# Editing a minibinder against cytokinin riboside 5'-monophosphate phosphoribohydrolase

The binder covers an exposed β-strand of its target, cytokinin riboside 5'-monophosphate phosphoribohydrolase, along with the neighbouring loops and parts of nearby helices. This surface mixes hydrophobic side chains with acidic ones. The 69-residue binder lays its own strand along the target's and rests helices beside it.

Target sequence: MASICVYCSSSDSIADTYPPVARALGRELGRRGHSLVYGGGAVGLMGVLALATRKAGGEIAGVIPSKLQDREGIAYDADELIVTETMRERKGIMVRRADAFVVLPGGYGTLEEFMEVLTLKQLGYHDPPISILNVDGFFDTLLDFFGELREGRFARKAITDLVHVVSTPEEALDRIEAVAARDGTVS

Starting binder: EGIGILVLRLKSPMTPEKMALIKDYLVKGKKIYDIAMAALAAGDQAKYEEYAQKKKEAMEKVIRQVEAL

Folding the sequences together gives this model.
């Protein structure tokens, strides 16, 4: 059992191809006996993910800032609701509570969250497994740009040294579980 | 920790009664928190401590109310 933090879109207006992937990830989290840490909202992929995880028997902790209650809603089926007064507190709690990270398609907030965890890993503060779930090539342009950062020596490590780029929810969790089995310790 | 973080253990599923308590706390707690933080920034330690205590009490109250449902 691992505590898995998922970053994902809060938008209800995204293409219909993304919700089934979030639903499948939630199902796999619960089926495998993992717990979910997520943004606590009821909207977008967050809501789909949380509902699917709950239905599959997974424990859920939602972390929502009080300031965003009207925009993101409050998840109806979380086991634990953590209310913060700042976005910094929200991000910090999500990171501290997680053993591993999965990044689903999302907007600027999702990218900010991902980049923070990525940077902490690059700097050696943490060494958690991070899976980027690249649905229909959503992250292809970003990954190409990371290649340019490395080629130009603006980044000390290649993105492939820091994350696992995967195509399915099953693969995302398989990679996380493989790292946990290899380390057998804190991460 | 601190007065900025509330942890609620929910009995699933969420009910309208629990949601109403949580929403009431979100509004009132934020107002208290903002006053406390403004006092801290202004160096008014006595006012900060007063409102920090009010925030803690509000957090304890909503926890009791939600857990009772």
């Amino acid at each position: 059992m691992a505590s898995i933090c998922v970053y994902c879109s809060s938008s209800d207006s995204i293409a219909d191809t993304y919700p089934p992937v979030a639903r499948a990830l939630g199902r796999e989290l619960g089926r495998r006996g993992h717990s979910l840490v997520y943004g606590g909202g009821a909207v977008g992929l967050m809501g789909v993910l949380a509902l699917a995880t709950r239905k599959a028997g997974g424990e859920i902790a939602g972390v929502i800032p009080s300031k965003l209650q009207d925009r993101e809603g409050i998840a109806y089926d979380a086991d634990e609701l953590i209310v913060t007064e700042t976005m910094r507190e929200r991000k910090g709690i999500m990171v501290r509570r997680a053993d591993a990270f999965v990044v689903l398609p999302g907007g600027y907030g999702t990218l900010e969250e991902f980049m923070e965890v990525l940077t902490l890993k690059q700097l050696g503060y943490h060494d958690p497994p991070i899976s980027i779930l690249n649905v229909d090539g959503f992250f292809d342009t970003l990954l190409d740009f990371f290649g340019e950062l490395r080629e130009g020596r603006f980044a000390r490590k290649a993105i492939t040294d820091l994350v696992h780029v995967v195509s399915t929810p099953e693969e995302a969790l398989d990679r996380i579980e493989a790292v946990a089995a290899r380390d057998g310790t804190v991460s | 920790e601190g007065i900025g973080i509330l942890v609620l253990r929910l009995k699933s599923p969420m009910t309208p009664e629990k949601m109403a308590l949580i929403k009431d706390y979100l509004v009132k707690g934020k107002k208290i928190y903002d006053i406390a933080m403004a006092a801290l920034a202004a160096g008014d330690q006595a006012k900060y401590e007063e409102y920090a205590q009010k925030k803690k009490e509000a957090m304890e109250k909503v926890i009791r109310q939600v857990e009772a449902l």

The structures are computed rather than measured, as is every verdict on whether an edit strengthens, weakens or maintains binding. Each candidate is made from, and compared with, the best design so far, called the parent. Edited residues always belong to the binder.

## 1. What happens with Met14 to Trp, Lys30 to Asp and Tyr33 to His?

Met14 lies against target Tyr76 and shares a backbone hydrogen bond with it. In the first helix, Lys30 grazes target Ser66 and Glu85, while Tyr33 leans on Glu85.

The candidate underperforms in silico and is dropped. Trp14 reaches target Ile74, Tyr76 and Leu81, and Asp30 forms a salt bridge with target Lys67. However, Asp30 also brings negative charge near target Glu85, which loses its backbone bond to binder Gly4. The disturbance there may outweigh the gains.

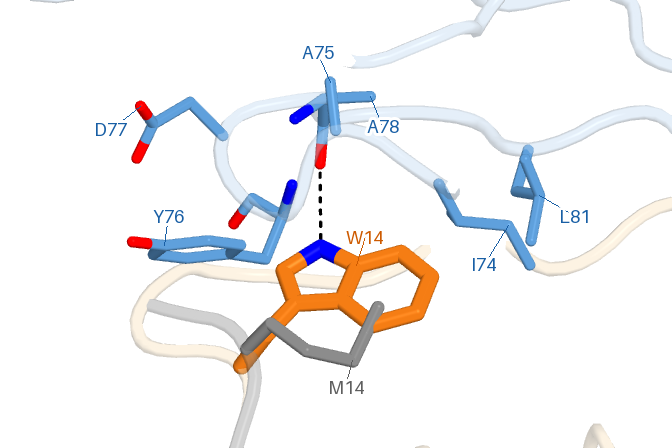
Met14 to Trp near target Ile74, Tyr76 and Leu81, with the old side chain gray, the new one orange and target residues blue. Throughout, dashed lines are the polar contacts of just the one model drawn; only those that persist from model to model count as bonds in the text.

## 2. How do Ile3 to Tyr, Gly29 to Asp and Tyr33 to Asp fare?

Ile3 has no lasting target contact. Helix residues Gly29 and Tyr33 both face target Glu85, the glycine only brushing it.

This combination underperforms badly in silico, and no reliable complex emerges. The added carboxylates plausibly repel the glutamate.

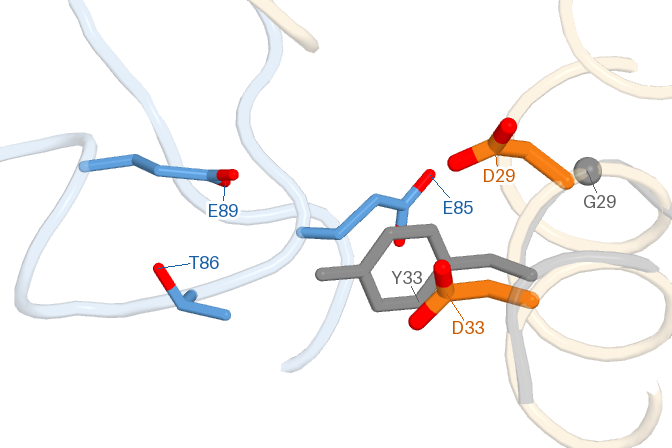
Tyr33 to Asp and Gly29 to Asp, overlaid on the parent's pose near target Glu85, Thr86 and Glu89.

## 3. What comes of Leu8 to Lys, Ser12 to Pro and Pro13 to Glu?

Strand residue Leu8 meets target Leu81 through both backbone and side chain. In the following loop, Ser12 and Pro13 skim target Asp77, and Pro13 also skims Tyr76.

In silico, the candidate underperforms by a wide margin, with its placement uncertain. Lysine probably suits the hydrophobic contact poorly, and moving the proline could reshape the loop.

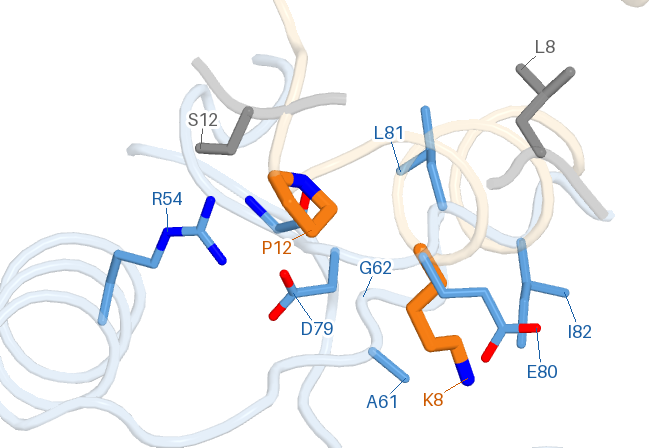
Leu8 to Lys and Ser12 to Pro, overlaid on the parent's pose near target Asp79, Glu80 and Leu81.

## 4. What about Arg9 to Lys, Leu10 to Arg and Met19 to Ile?

Arg9 ends the strand, just reaching target Asp79. Leu10 bonds to the backbone of Asp79 and rests on target Leu81. Met19, in the first helix, covers target Ile74 and Tyr76.

The candidate outperforms in silico and becomes the parent. Lys9 lies along target Glu80, and Ile19 keeps the Tyr76 contact. Arg10 retains the backbone pairing, adds a salt bridge to target Asp79 and hydrogen-bonds to the backbone of Asp77. Matching this acidic loop with positive charge probably helps, despite target Arg54 nearby, though the edits cannot be credited separately.

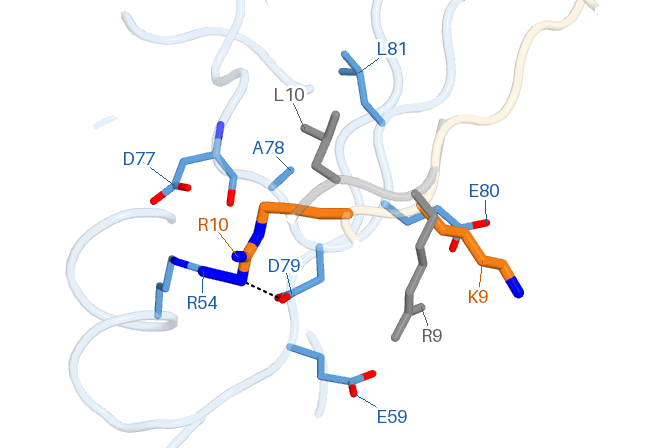
Leu10 to Arg and Arg9 to Lys beside target Arg54, Asp77, Asp79 and Glu80.

## 5. Where do Gly4 to Lys and Val7 to Ile lead?

Gly4, just before the strand, makes a backbone hydrogen bond with target Glu85. Val7 sits against target Glu80 and Ile82.

The pair underperforms severely in silico, leaving no trustworthy pose. Extra bulk might crowd the paired strands, but the contacts do not reveal the cause.

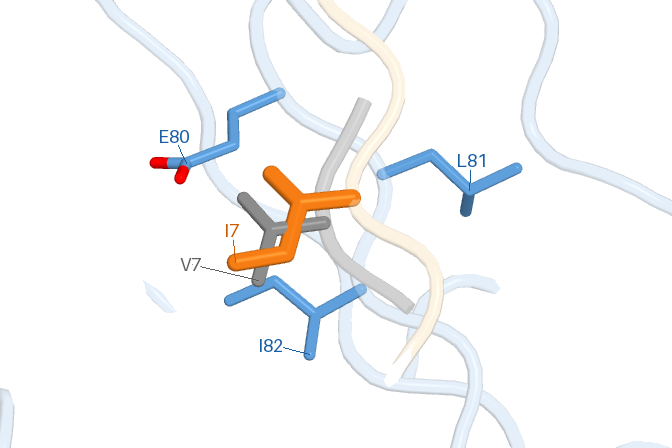
Val7 to Ile beside target Glu80, Leu81 and Ile82.

## 6. What follows from Arg10 to Lys, Met14 to Gln and Tyr33 to Phe?

Arg10 grips target Asp77 and Asp79, Met14 touches target Tyr76, and Tyr33 touches target Glu85.

The result underperforms the parent in silico. Lys10 shifts the salt bridge to Asp77, Gln14 hydrogen-bonds to the Tyr76 backbone, and Phe33 touches both Glu85 and Thr86. Arginine's broad guanidinium group may fit the loop better than lysine's amine, but these similar contacts explain little.

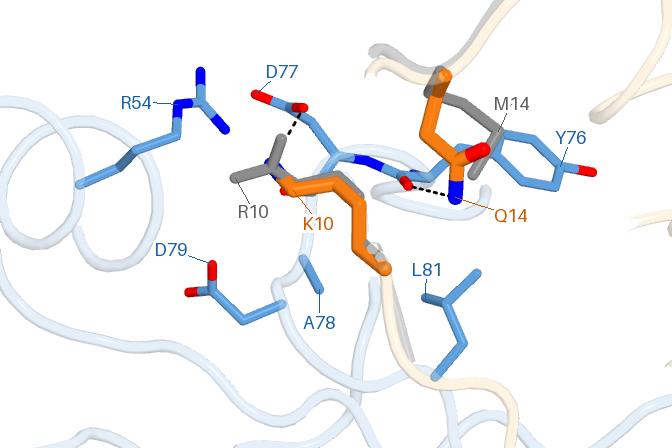
Arg10 to Lys and Met14 to Gln near target Tyr76, Asp77 and Asp79.

## 7. How does the binder respond to Leu8 to Met and Lys55 to Arg?

Leu8 pairs with the backbone of target Leu81. Lys55, in the second helix, forms a salt bridge with target Glu85.

This candidate heavily underperforms in silico and finds no dependable binding position. Both edits are conservative, so the reason is unclear. Flexible methionine may support the strand less well than leucine.

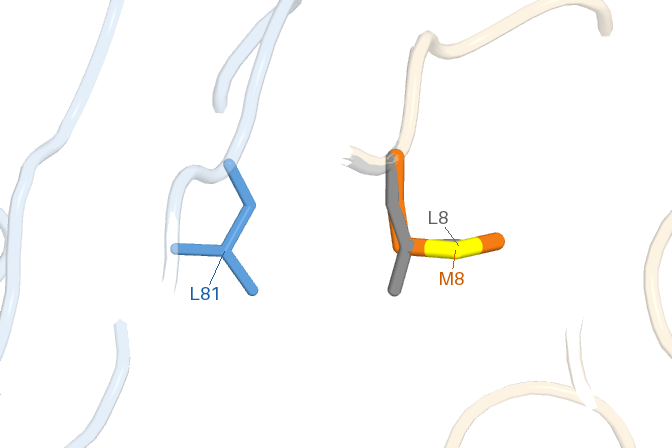
Leu8 to Met beside target Leu81.

## 8. What do Leu6 to Tyr and Lys55 to Tyr do?

Strand residue Leu6 meets target Val83 through backbone and side chain, while Lys55 pairs its charge with target Glu85.

Together the tyrosines underperform in silico. Tyr6 keeps the backbone bond but loses the side-chain contact, and Tyr55 hydrogen-bonds to target Ser66. Binder Gly4 and Arg10 lose their hydrogen bonds to target Glu85 and Asp77, respectively, suggesting that the rings shift the strand's seating.

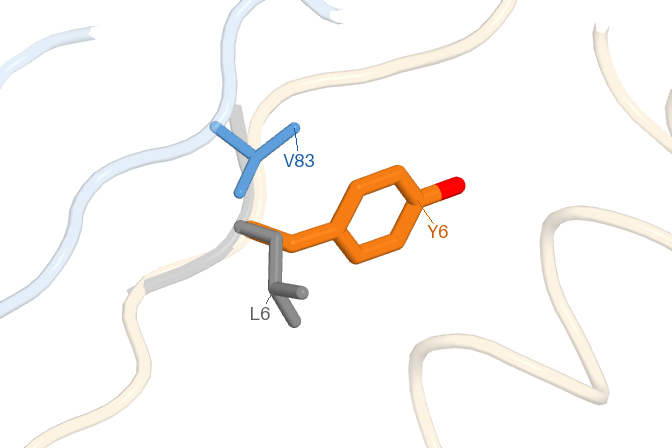
Leu6 to Tyr beside target Val83.

## 9. What is the effect of Arg10 to Trp and Leu26 to Gln?

Arg10 engages the target's acidic loop. Leu26, in the first helix, contacts target Ser66, Gln69 and Val83.

The candidate underperforms greatly in silico. Trp10 keeps the backbone pairing and lies against target Leu81, but has no salt bridge. Gln26 still touches Ser66 and Val83. Losing the charge pair and placing a polar amide against valine could both be costly.

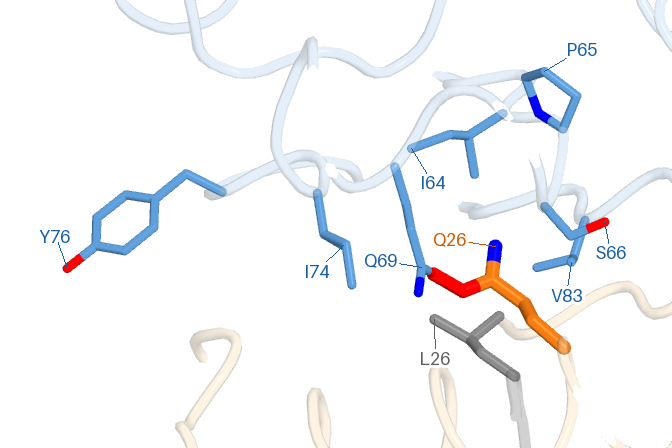
Leu26 to Gln among target Ser66, Gln69, Tyr76 and Val83.

## 10. How do Leu6 to Gln and Lys55 to Asn compare with the parent?

Leu6 rests on target Val83, and Lys55 reaches target Glu85.

In silico, these amides underperform drastically, and the model cannot place the binder with confidence. Glutamine may be too polar to replace leucine beside the valine.

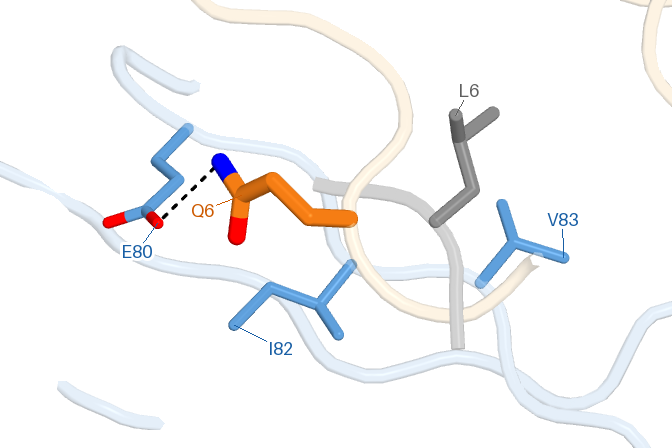
Leu6 to Gln near target Glu80, Ile82 and Val83.

## 11. And Leu6 to Ser with Lys55 to Phe?

The edits again replace the side chains touching target Val83 and Glu85.

This version also underperforms sharply in silico, without a credible docking arrangement. Serine is small and polar, so leucine's size and hydrophobicity may both matter. Position 55 changes alongside every Leu6 edit, however, so the blame is uncertain.

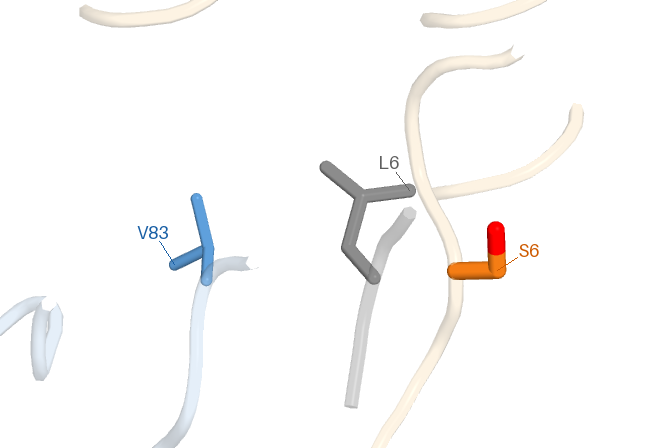
Leu6 to Ser, overlaid on the parent's pose beside target Val83.

## 12. What happens with Gly4 to Asn and Lys55 to Leu?

Both residues contact target Glu85, Gly4 by a backbone hydrogen bond and Lys55 by a salt bridge.

This pair outperforms in silico and is carried forward. Asn4 keeps the backbone bond and adds a side-chain hydrogen bond to Glu85. Leu55 has no steady target contact, but binder Lys30 takes over the salt bridge. Glu85 thus gains a polar partner while keeping a positive one, which may offset the closer approach of binder Asp34.

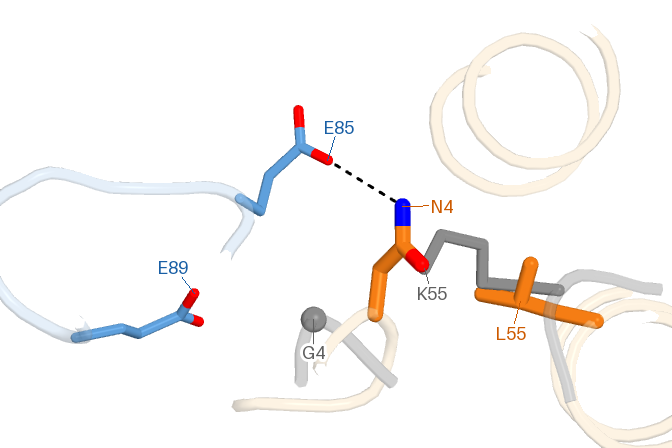
Gly4 to Asn and Lys55 to Leu near target Glu85 and Glu89.

## 13. What comes of Ile22 to Phe, Met59 to Phe and Gln65 to Glu?

Ile22, in the first helix, touches target Tyr76. Met59 and Gln65, in the second, make no sustained target contact.

The trio underperforms its new parent by far in silico, and its pose is unresolved. The rings might disrupt packing between the binder's helices, though the contacts cannot confirm this.

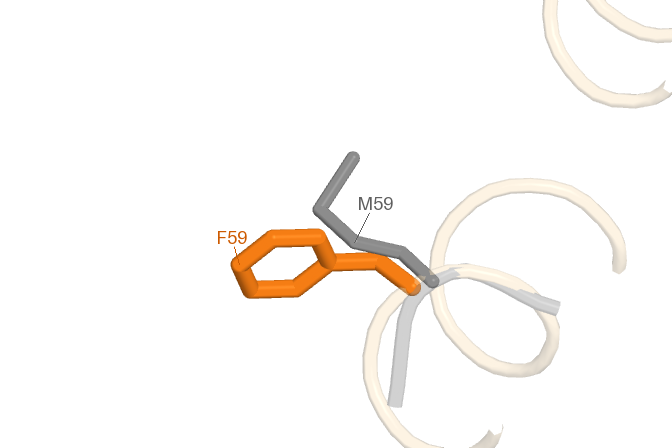
Met59 to Phe, overlaid on the parent's pose, with no target residue close enough to draw.

## 14. How do Ile5 to Thr and Tyr33 to Leu fare?

Ile5, just before the strand, nestles against Glu89 and Ile93 in a target helix. Tyr33 lies against target Glu85.

The candidate underperforms steeply in silico, yielding no convincing complex. Threonine offers Ile93 less hydrophobic surface, and leucine lacks tyrosine's ring and hydroxyl. Either could matter.

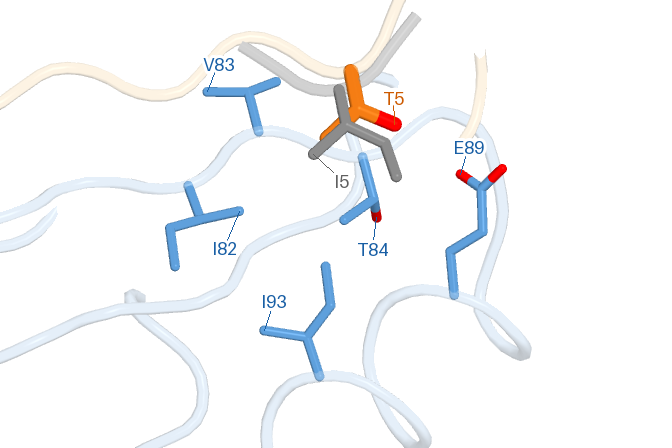
Ile5 to Thr near target Ile82, Glu89 and Ile93.

## 15. What about Lys9 to Arg and Met59 to Phe?

Lys9 lies along target Glu80, while Met59 has no regular target partner.

A large loss follows: the candidate underperforms in silico and cannot be reliably positioned. The starting design accommodates Arg9, and Phe59 also appears in candidate 13, so suspicion falls on the phenylalanine, without proof.

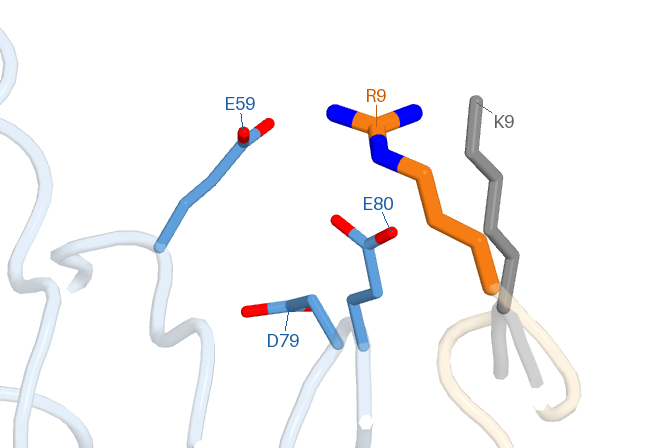
Lys9 to Arg near target Glu59, Asp79 and Glu80.

## 16. What do Asn4 to Gly and Arg10 to Leu do?

Asn4 hydrogen-bonds to target Glu85, and Arg10 holds target Asp77 and Asp79.

Restoring these starting residues gives a candidate that underperforms very substantially in silico. Gly4 now only brushes the target. Leu10 keeps its backbone bond and contacts target Tyr76, Ala78 and Leu81, but cannot form a salt bridge. Polar anchors at the strand's ends therefore seem valuable, although their separate contributions remain unknown.

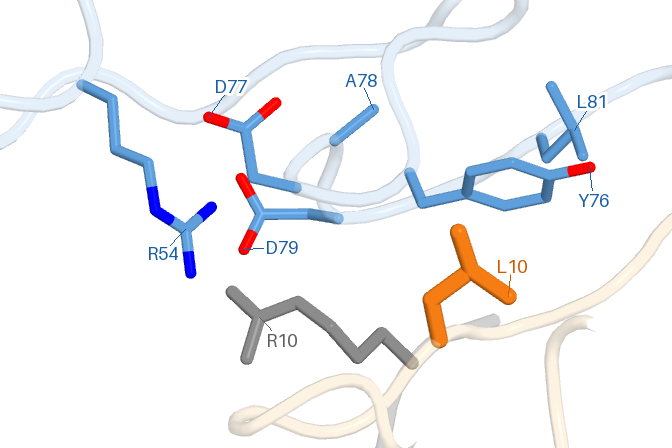
Arg10 to Leu near target Tyr76, Asp79 and Leu81.

## Which design comes out best?

Candidate 12 carries Gly4 to Asn, Arg9 to Lys, Leu10 to Arg, Met19 to Ile and Lys55 to Leu. It far outperforms the starting design in silico, with a confidently predicted interface.

Final binder: EGINILVLKRKSPMTPEKIALIKDYLVKGKKIYDIAMAALAAGDQAKYEEYAQKLKEAMEKVIRQVEAL

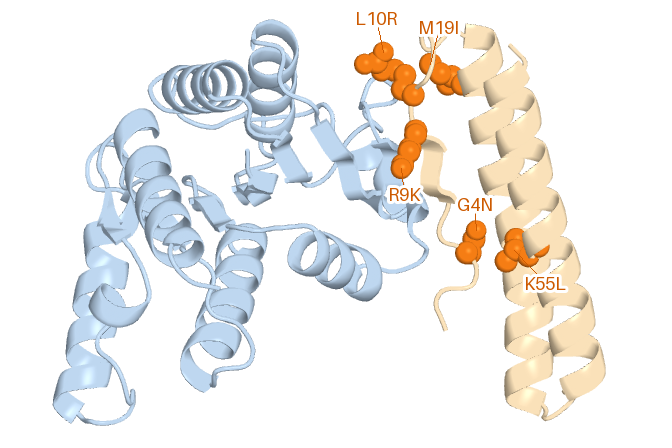
The final complex, with the target pale blue, the binder pale orange and side chains that differ from the start as orange spheres.

## What does this target want from a binder?

The predictions favor a strand whose backbone pairs with target Asp79, Leu81, Val83 and Glu85 through binder positions 10, 8, 6 and 4. They favor aliphatic side chains at positions 5 to 8, with Ile5 against target Ile93 and Val7 against Ile82. At the ends, Asn4 supplies an amide for target Glu85, while Lys9 and Arg10 bring positive charge to Glu80 and Asp79.

Beside the strand, the preferred design surrounds target Tyr76 with hydrophobic Met14, Ile19 and Ile22, covers target Val83 with Leu26, and flanks target Glu85 with Lys30 and Tyr33.

Because edits always come in groups, individual preferences remain inferences. The predictions argue against replacing the aliphatic residues at positions 5 to 8, adding acids near target Glu85, removing the charge at position 10, or putting phenylalanine at position 59.